The target is a co-chaperone DjlA N-terminal domain-containing protein from Phycisphaerae, possibly just one domain of it: MTTSTRPPKFRKAVGLIAAAAMSADGDVDPAEVARYLMACEDLGIPEEEADRNLVAGFARLDSGEAASAVILEAASSVPRKLRPLCYELMVHVVGADRILAKEELDVLADVADALELSRAFTLGHMARFVRTNPDVRVPSVKVIGTMS

The binder starts as this 83-residue miniprotein: MSEFELVFRFVAKLIEFGEAYKEYEKTGSKEAEERYKKAFKEAKELYRELLRKYPEHADEFKGDVRLVFHDYGLDELLPKFYQ

Modelled complex:
Amino acid sequence: MTTSTRPPKFRKAVGLIAAAAMSADGDVDPAEVARYLMACEDLGIPEEEADRNLVAGFARLDSGEAASAVILEAASSVPRKLRPLCYELMVHVVGADRILAKEELDVLADVADALELSRAFTLGHMARFVRTNPDVRVPSVKVIGTMS
Amino acid sequence: MSEFELVFRFVAKLIEFGEAYKEYEKTGSKEAEERYKKAFKEAKELYRELLRKYPEHADEFKGDVRLVFHDYGLDELLPKFYQ
């Protein structure tokens, strides 16, 4: 049995923020869900718990809560020393389909702000992510939405 | 263009330059030569835009250039990039 070493508040927040980030363009990509579950496994978060936390996030969004409100509340519960890791995880998750849409970049900026992370850190990490994941692209629009 | 998008495109263009340059070294093809020259120019334009818009992060952007060039074994081209 794998035992998680991360605090419960961190584990829950990661799932809630991931749900909001995955919903940014109106469609949830199965590749992003898979990447989230794999990342949680790497962090020692049991798959059942990771899935439960993600589903809870989707349920809140389905009930009409704004993604920004979910992100702000969840980020406030993340222990300060784990906030950089939370952001890094979200970048990894939303880049799962090798396309990082403008909507997802906007959500990542919201996540960074809610976690109160500096631009030096968040832009530096973005640069490193692109360098280590060279096949990820930023199209003008990731997916043709109903409004674009 | 957001700062996140601008940084993303900047680093992606540096990588495109590195890839095209290595292809040119291997094949000598005119197509690869045209690609690396274009990517180099575009990366410099993005770099200058980042320095203009976010001068407080200049050291980080300079570091990004250095890391990508090092990864491709192109450190000798750094002075030309900064010109």
């Amino acid at each position: 049995m794998t035992t998680s070493t991360r605090p419960p508040k961190f584990r829950k927040a990661v799932g809630l923020i991931a749900a909001a980030a995955m919903s940014a363009d109106g469609d949830v990509d199965p590749a992003e869900v898979a990447r989230y579950l794999m990342a949680c496994e790497d962090l020692g978060i049991p798959e059942e718990e990771a899935d439960r936390n993600l589903v809870a996030g989707f349920a809140r969004l389905d009930s009409g809560e704004a993604a920004s409100a979910v992100i702000l509340e969840a980020a406030s519960s993340v222990p300060r020393k784990l906030r950089p890791l939370c952001y890094e995880l979200m970048v990894h998750v939303v880049g799962a389909d090798r396309i990082l849409a403008k909507e997802e970049l906007d959500v990542l900026a919201d996540v960074a702000d809610a976690l109160e992370l500096s631009r030096a850190f968040t832009l530096g990490h973005m640069a490193r992510f692109v360098r280590t994941n060279p096949d990820v692209r930023v199209p003008s629009v990731k997916v043709i939405g109903t409004m674009s | 263009m957001s700062e996140f998008e601008l940084v993303f495109r900047f680093v992606a263009k540096l990588i495109e330059f590195g890839e095209a340059y290595k292809e040119y070294e291997k094949t000598g093809s005119k197509e690869a030569e045209e690609r690396y020259k274009k990517a180099f120019k575009e990366a410099k334009e993005l770099y200058r835009e980042l320095l203009r818009k976010y001068p407080e992060h200049a050291d980080e952007f300079k570091g990004d250039v250095r890391l990508v060039f090092h990864d491709y074994g192109l450190d000798e081209l750094l002075p030309k990039f900064y010109q």

The site is a largely helical face of the target. Its nonpolar residues include L100, L105, L123, M126, V130 and V138, with charged ones such as D106, R119 and R131 close by. The binder lays its first helix along this face, with further contacts from its third helix and the loop residue H57. Every structure here is computed, and every verdict comes from a predicted interface rather than a measured affinity.

We begin with A12L and D64G together, which appear to enhance binding greatly in the model. The binder's A12, in the first helix, only grazes the target's V130, whereas leucine reaches far enough to pack against it. In the third helix, D64 brushes the target's A127, and the glycine lies loosely by A120 and L123. The pose shifts, bringing the binder's F10 and V11 onto L123 and moving its F4 from R119 and L123 toward L105. Added nonpolar contact and the removal of an acid may both help, but we cannot divide the credit. This becomes our working design.

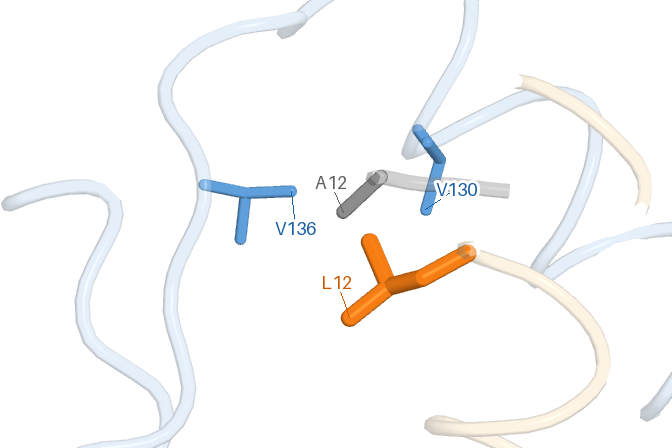
A12L is shown by the target's V130 and V136, with the old side chain gray, the new one orange and target residues blue. Here and below, any dashes link polar atoms that lie close in one sampled model; the description keeps to bonds found in a majority of the models.

With F61Y, the binder likely ranks alongside the working design. This third-helix phenylalanine rests on the target's R119, and tyrosine keeps that contact while also touching L123. The added hydroxyl finds no hydrogen-bond partner on the target, and we keep F61.

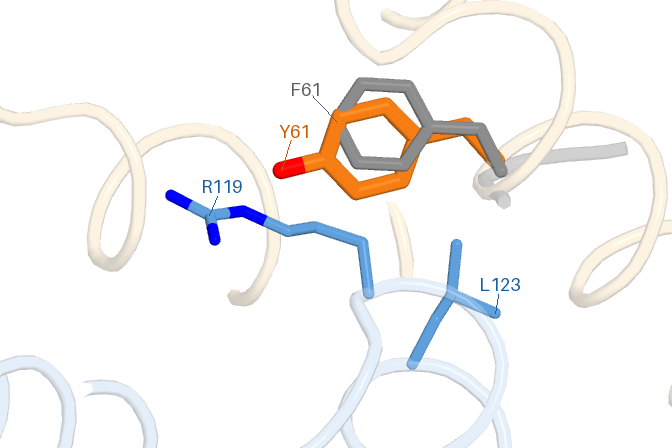
F61Y is shown with the target's R119 and L123.

With D71F in place, predicted binding falls. The binder's D71, also in the third helix, sits just within reach of the target's R128 and R131. Phenylalanine packs against R131, while the binder's Y72 loses its hydrogen bond to that arginine. An acid near two positive charges may be useful even without close contact, and the ring apparently does not compensate. D71 stays.

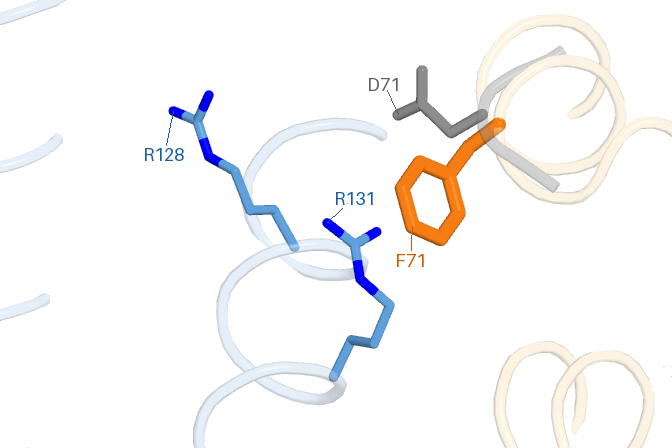
D71F is shown with the target's R128 and R131.

Next we model L12E with G64Y, and the pair appears to impair binding severely. No reliable pose emerges, so we can reason only from the old contacts. Glutamate puts a charge where leucine meets the target's nonpolar V130, and tyrosine brings a large ring where glycine lies near A120 and L123. Either could be responsible, and neither is kept.

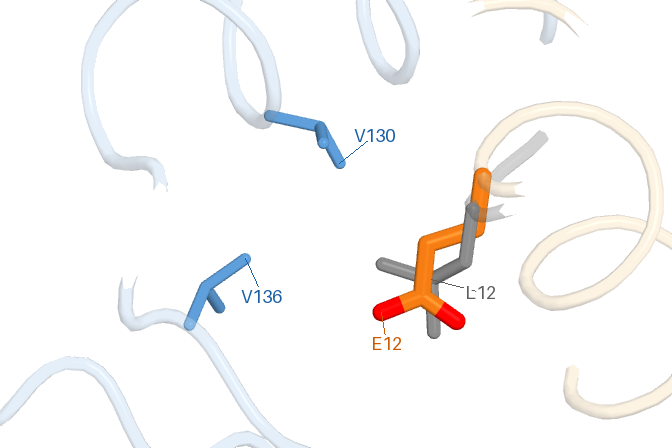
L12E is shown near the target's V130 and V136, with the variant laid onto the earlier design's pose.

With V7L, the binder is expected to rank above the working design. Valine and leucine at this first-helix position have the same target partners, L123 and M126, so the longer side chain may simply fill the space better. Nearby, the binder's E3 and F4 regain contact with R119 and its E5 reaches K102, although H57 gives up a hydrogen bond to R119. We carry L7 forward, together with L12 and G64.

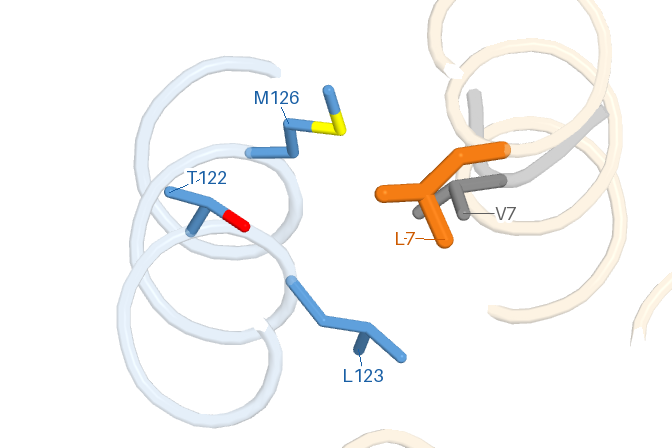
V7L is shown with the target's T122, L123 and M126.

With Y72T in place, computed binding stays level. The binder's Y72, in the third helix, both packs against the target's R131 and hydrogen-bonds to it. Threonine keeps only the packing, and the salt bridge from the binder's E19 to R131 goes too. Those polar links look dispensable, but with nothing gained overall we retain Y72.

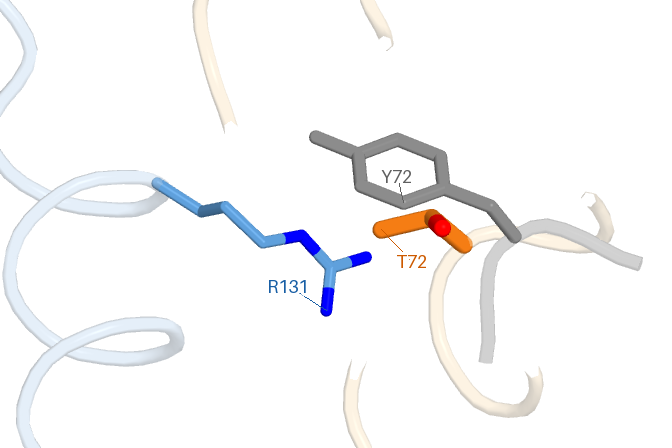
Y72T is shown with the target's R131.

Now we model S2K, which appears to leave binding unaffected. In the loop just before the binder's first helix, serine hydrogen-bonds to the target's D106, and lysine forms a salt bridge with the same residue. One polar link replaces another, probably at little net gain so close to solvent. S2 remains.

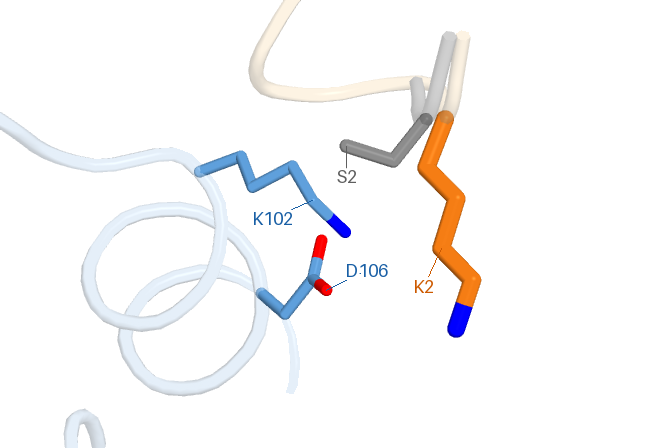
S2K is shown with the target's K102 and D106.

With F8E and F61Y together, the binder likely ranks far below the working design, and it has no dependable pose. The binder's F8 sits in the first helix amid the target's L100, L105, M126, V130, V136 and V138, a nonpolar pocket where burying a carboxylate should be costly. F61, on R119 and L123, accepted tyrosine in an earlier background, so suspicion falls mainly on F8E. We discard both changes.

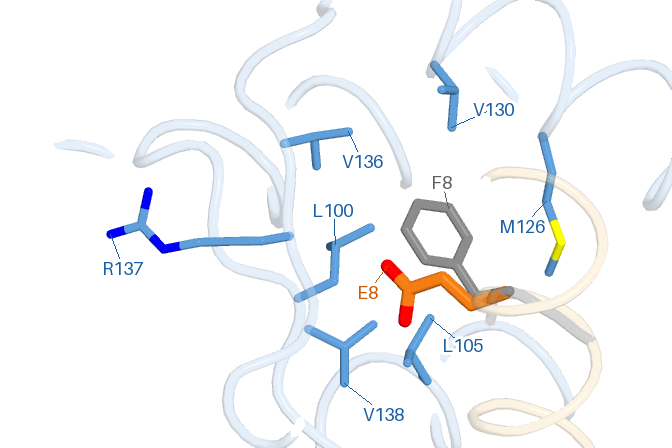
F8E is shown among the target's L100, L105, M126, V130, V136 and V138, with the variant laid onto the earlier design's pose.

With F8E and H57Q in place, predicted binding falls steeply, and again the model cannot settle on a pose. The binder's H57 rests on the target's R119, and we have no test of glutamine there by itself. Still, both candidates that swap the F8 ring for an acid lose the interface, which suggests that the pocket needs a hydrophobic occupant. The working design is unchanged.

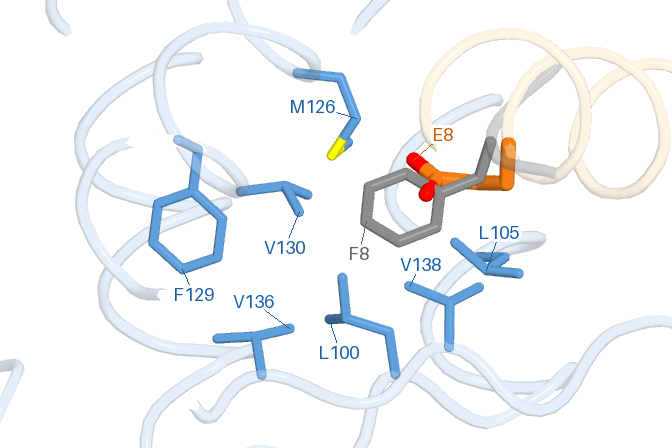
F8E is shown with the target's L100, L105, M126, F129, V130, V136 and V138.

The next candidate is R9Q, which appears to make no real difference to modeled binding. The binder's R9, in the first helix, just skims the target's V138 and S140, while glutamine packs on V141. The binder's E5 gains a hydrogen bond to S140 but leaves L105. These look like even trades at the margin of the site, and we keep R9.

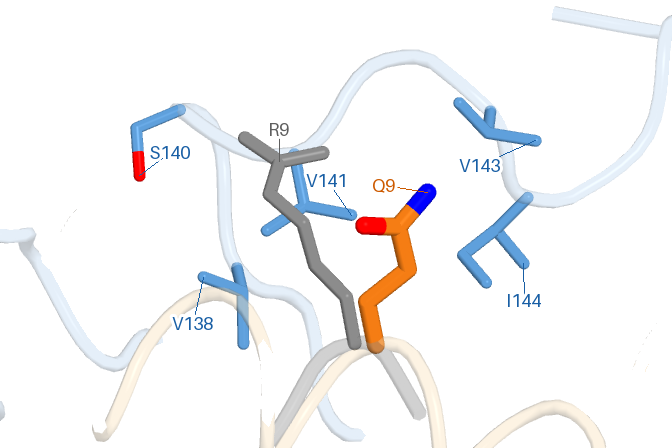
R9Q is shown with the target's V138, S140, V141, V143 and I144.

With F4W and E19Q, the binder is predicted to rank below the working design. Near the start of the first helix, F4 nestles among the target's L105, L108, A109, R119, T122 and M126. Tryptophan leaves both leucines and the methionine, reaches A112 and hydrogen-bonds to D113. The pose shifts, bringing the binder's E5 near the like charge of D106. Farther along the helix, Q19 loses the glutamate's salt bridge to R131. Since the Y72T candidate loses that bridge without penalty, the bulky ring is the likelier cause, though it is not isolated. Neither change is adopted.

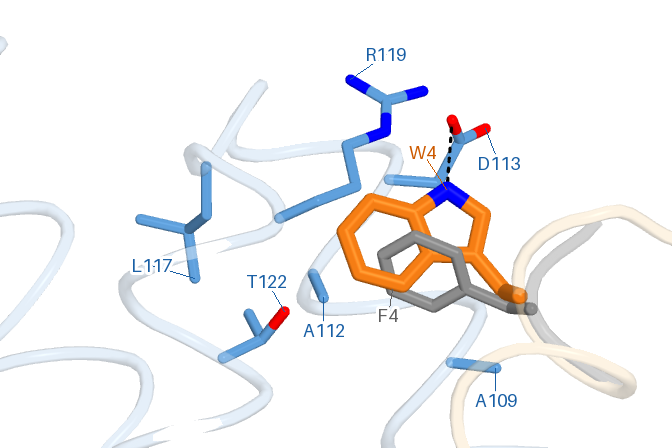
F4W is shown with the target's A109, A112, D113, R119 and T122, with the old binder laid onto the new pose.

With F4S in place, computed binding holds steady. Serine keeps only L105 of the ring's packing partners, but it hydrogen-bonds to the target's D106, including its backbone. Elsewhere, the binder's H57 hydrogen-bonds to R119 and its D71 forms a salt bridge with R128. These polar gains may offset the lost packing, so a ring at position 4 does not seem essential. We stay with F4.

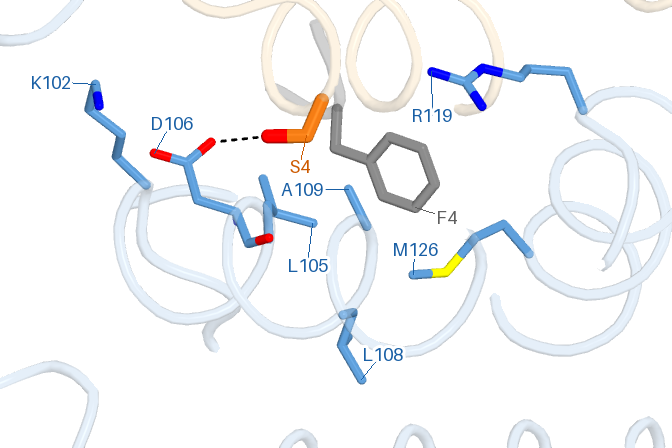
F4S is shown with the target's K102, L105, D106, L108, A109, R119 and M126.

Here we model F61Y with Y72F, and binding appears unaffected. One hydroxyl is added to the third helix and another is removed. Y61 packs on the target's R119 and L123 just as phenylalanine does, and F72 stays against R131 without the hydrogen bond. As with threonine at position 72, packing seems sufficient. We take neither change.

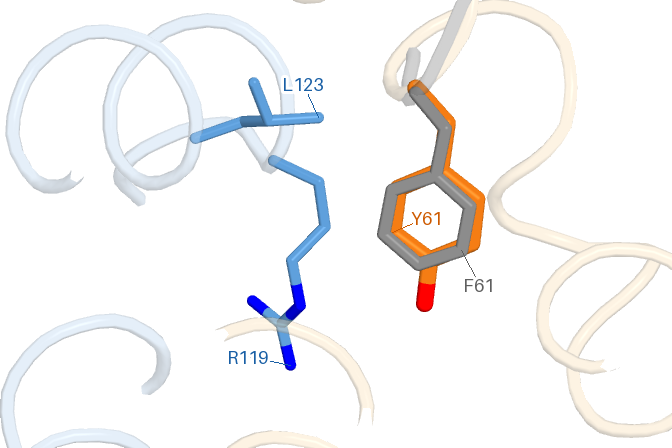
F61Y is shown beside the target's R119 and L123.

With E60G, the binder likely ranks level with the working design. The binder's E60, in the third helix, lies over the target's S118, R119 and A120 and hydrogen-bonds to the backbone of R119. Glycine gives up that packing but makes a backbone-to-backbone hydrogen bond with A120, which may be enough to hold this spot. E60 is retained.

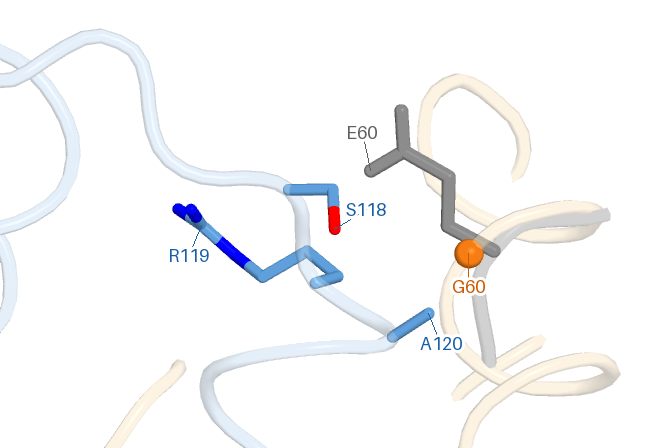
E60G is shown with the target's S118, R119 and A120.

With G63D in place, predicted binding stays where it is. Glycine and aspartate at this third-helix position both only brush the target's A120. The new charge presumably remains in solvent, and we leave G63 as it is.

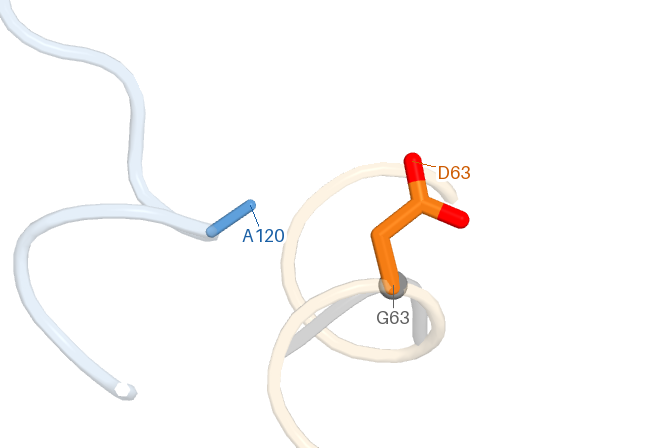
G63D is shown with the target's A120.

We then model F4Y, and it appears to impair binding. Tyrosine keeps most of the ring's packing, apart from R119, and adds hydrogen bonds to the target's Y87 and T122. Meanwhile, the binder's E3 no longer packs on R119, nor its E60 on A120. The contacts alone do not explain the decline, but with serine tolerated and both larger rings appearing in weaker candidates, we might infer that room here is limited. F4 stays.

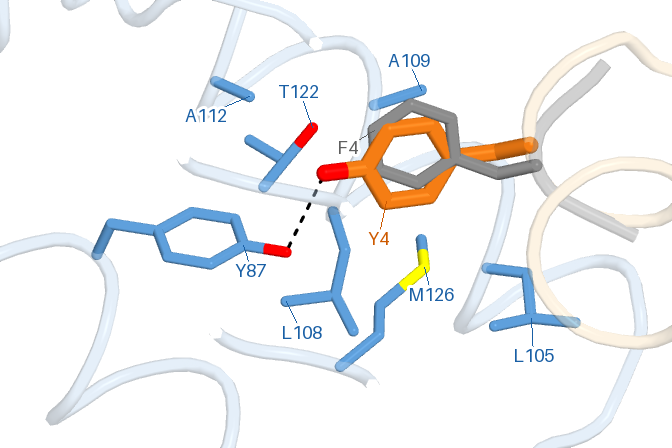
F4Y is shown with the target's Y87, L105, L108, A109, A112, T122 and M126.

With S2N and E60Y, the binder is expected to rank far below the working design. Asparagine preserves the hydrogen bond to the target's D106. Tyrosine still packs on R119 and A120 but loses S118 and the backbone hydrogen bond. The binder's F4 slips off R119 and T122, and its E5 gains a salt bridge to K102 while coming close to the like-charged D106. Because lysine is tolerated at position 2 and glycine at 60, the bulk of Y60 is a plausible cause, though we never see it alone. Both changes are dropped.

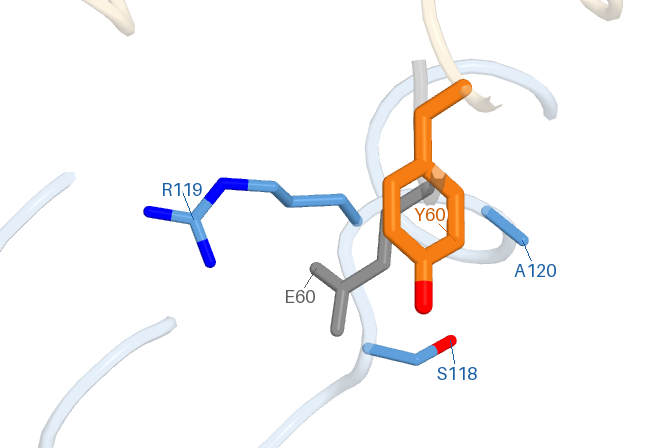
E60Y is shown with the target's S118, R119 and A120.

With E19D in place, computed binding stays level. The shorter acid loses the salt bridge to the target's R131 and makes no lasting contact, and the binder's Y72 also loses its hydrogen bond there. Once more, these polar links seem to contribute little. We keep E19.

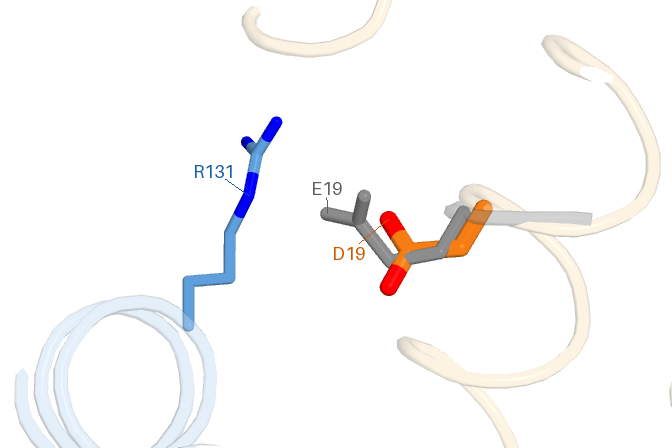
E19D is shown with the target's R131.

Now we model E3K with F4W, and the pair appears to impair binding severely, leaving no credible pose. The binder's E3 forms a salt bridge with the target's R119, so lysine would turn attraction into repulsion. Tryptophan again enlarges the ring that sits against L105, L108 and M126. The two effects may add, but we cannot separate them, and neither change is kept.

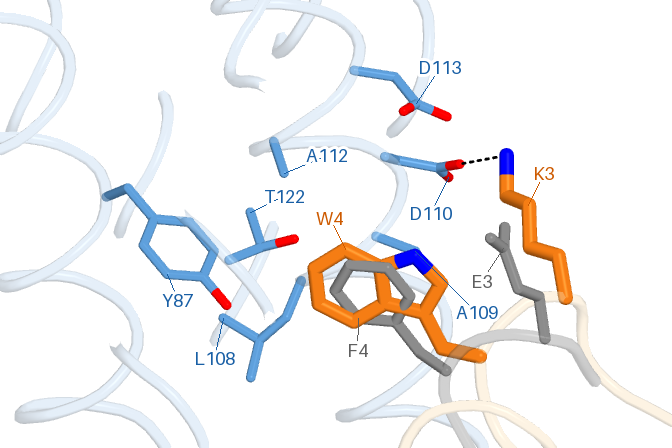
F4W and E3K are shown with the target's Y87, L108, A109, D110, A112, D113 and T122.

The best design overall carries V7L, A12L and D64G. It has a confidently modeled interface and is predicted to bind far better than the starting design: MSEFELLFRFVLKLIEFGEAYKEYEKTGSKEAEERYKKAFKEAKELYRELLRKYPEHADEFKGGVRLVFHDYGLDELLPKFYQ

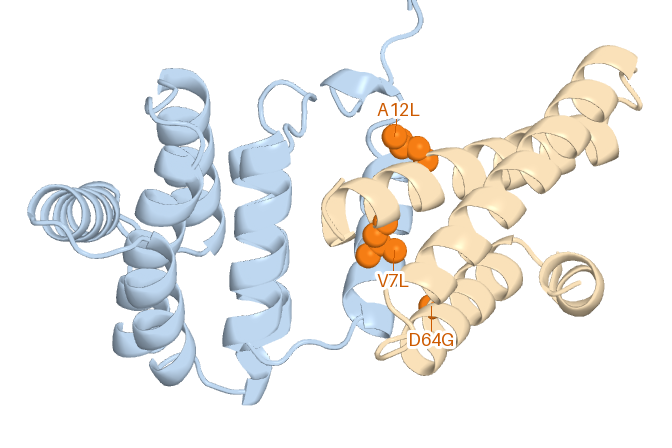
The whole final complex is shown with the target pale blue, the binder pale orange and side chains that differ from the start as orange spheres.

So what does this target want? The predictions favor a hydrophobic stripe along the binder's first helix. F8 fills the pocket formed by the target's L100, L105, M126, V130, V136 and V138, leucine at 7 fits against L123 and M126, and F10, V11 and I15 extend the contact. Leucine at 12, on V130, is favored in combination with glycine at 64. Position 4 accepts phenylalanine or a hydrogen-bonding serine.

Around that stripe, the predictions favor keeping D71 near the target's R128 and R131 and, less certainly, E3 beside R119. Positions 2, 9, 19, 61, 63 and 72 tolerate the single changes tried, and position 60 tolerates glycine. They argue against tyrosine at 4 and phenylalanine at 71. On the evidence of paired changes, they also argue against acids at 8 or 12, lysine at 3, tryptophan at 4 and tyrosine at 60 or 64. In these models, a well-fitted nonpolar core seems to matter more than an extra hydrogen bond at its edge.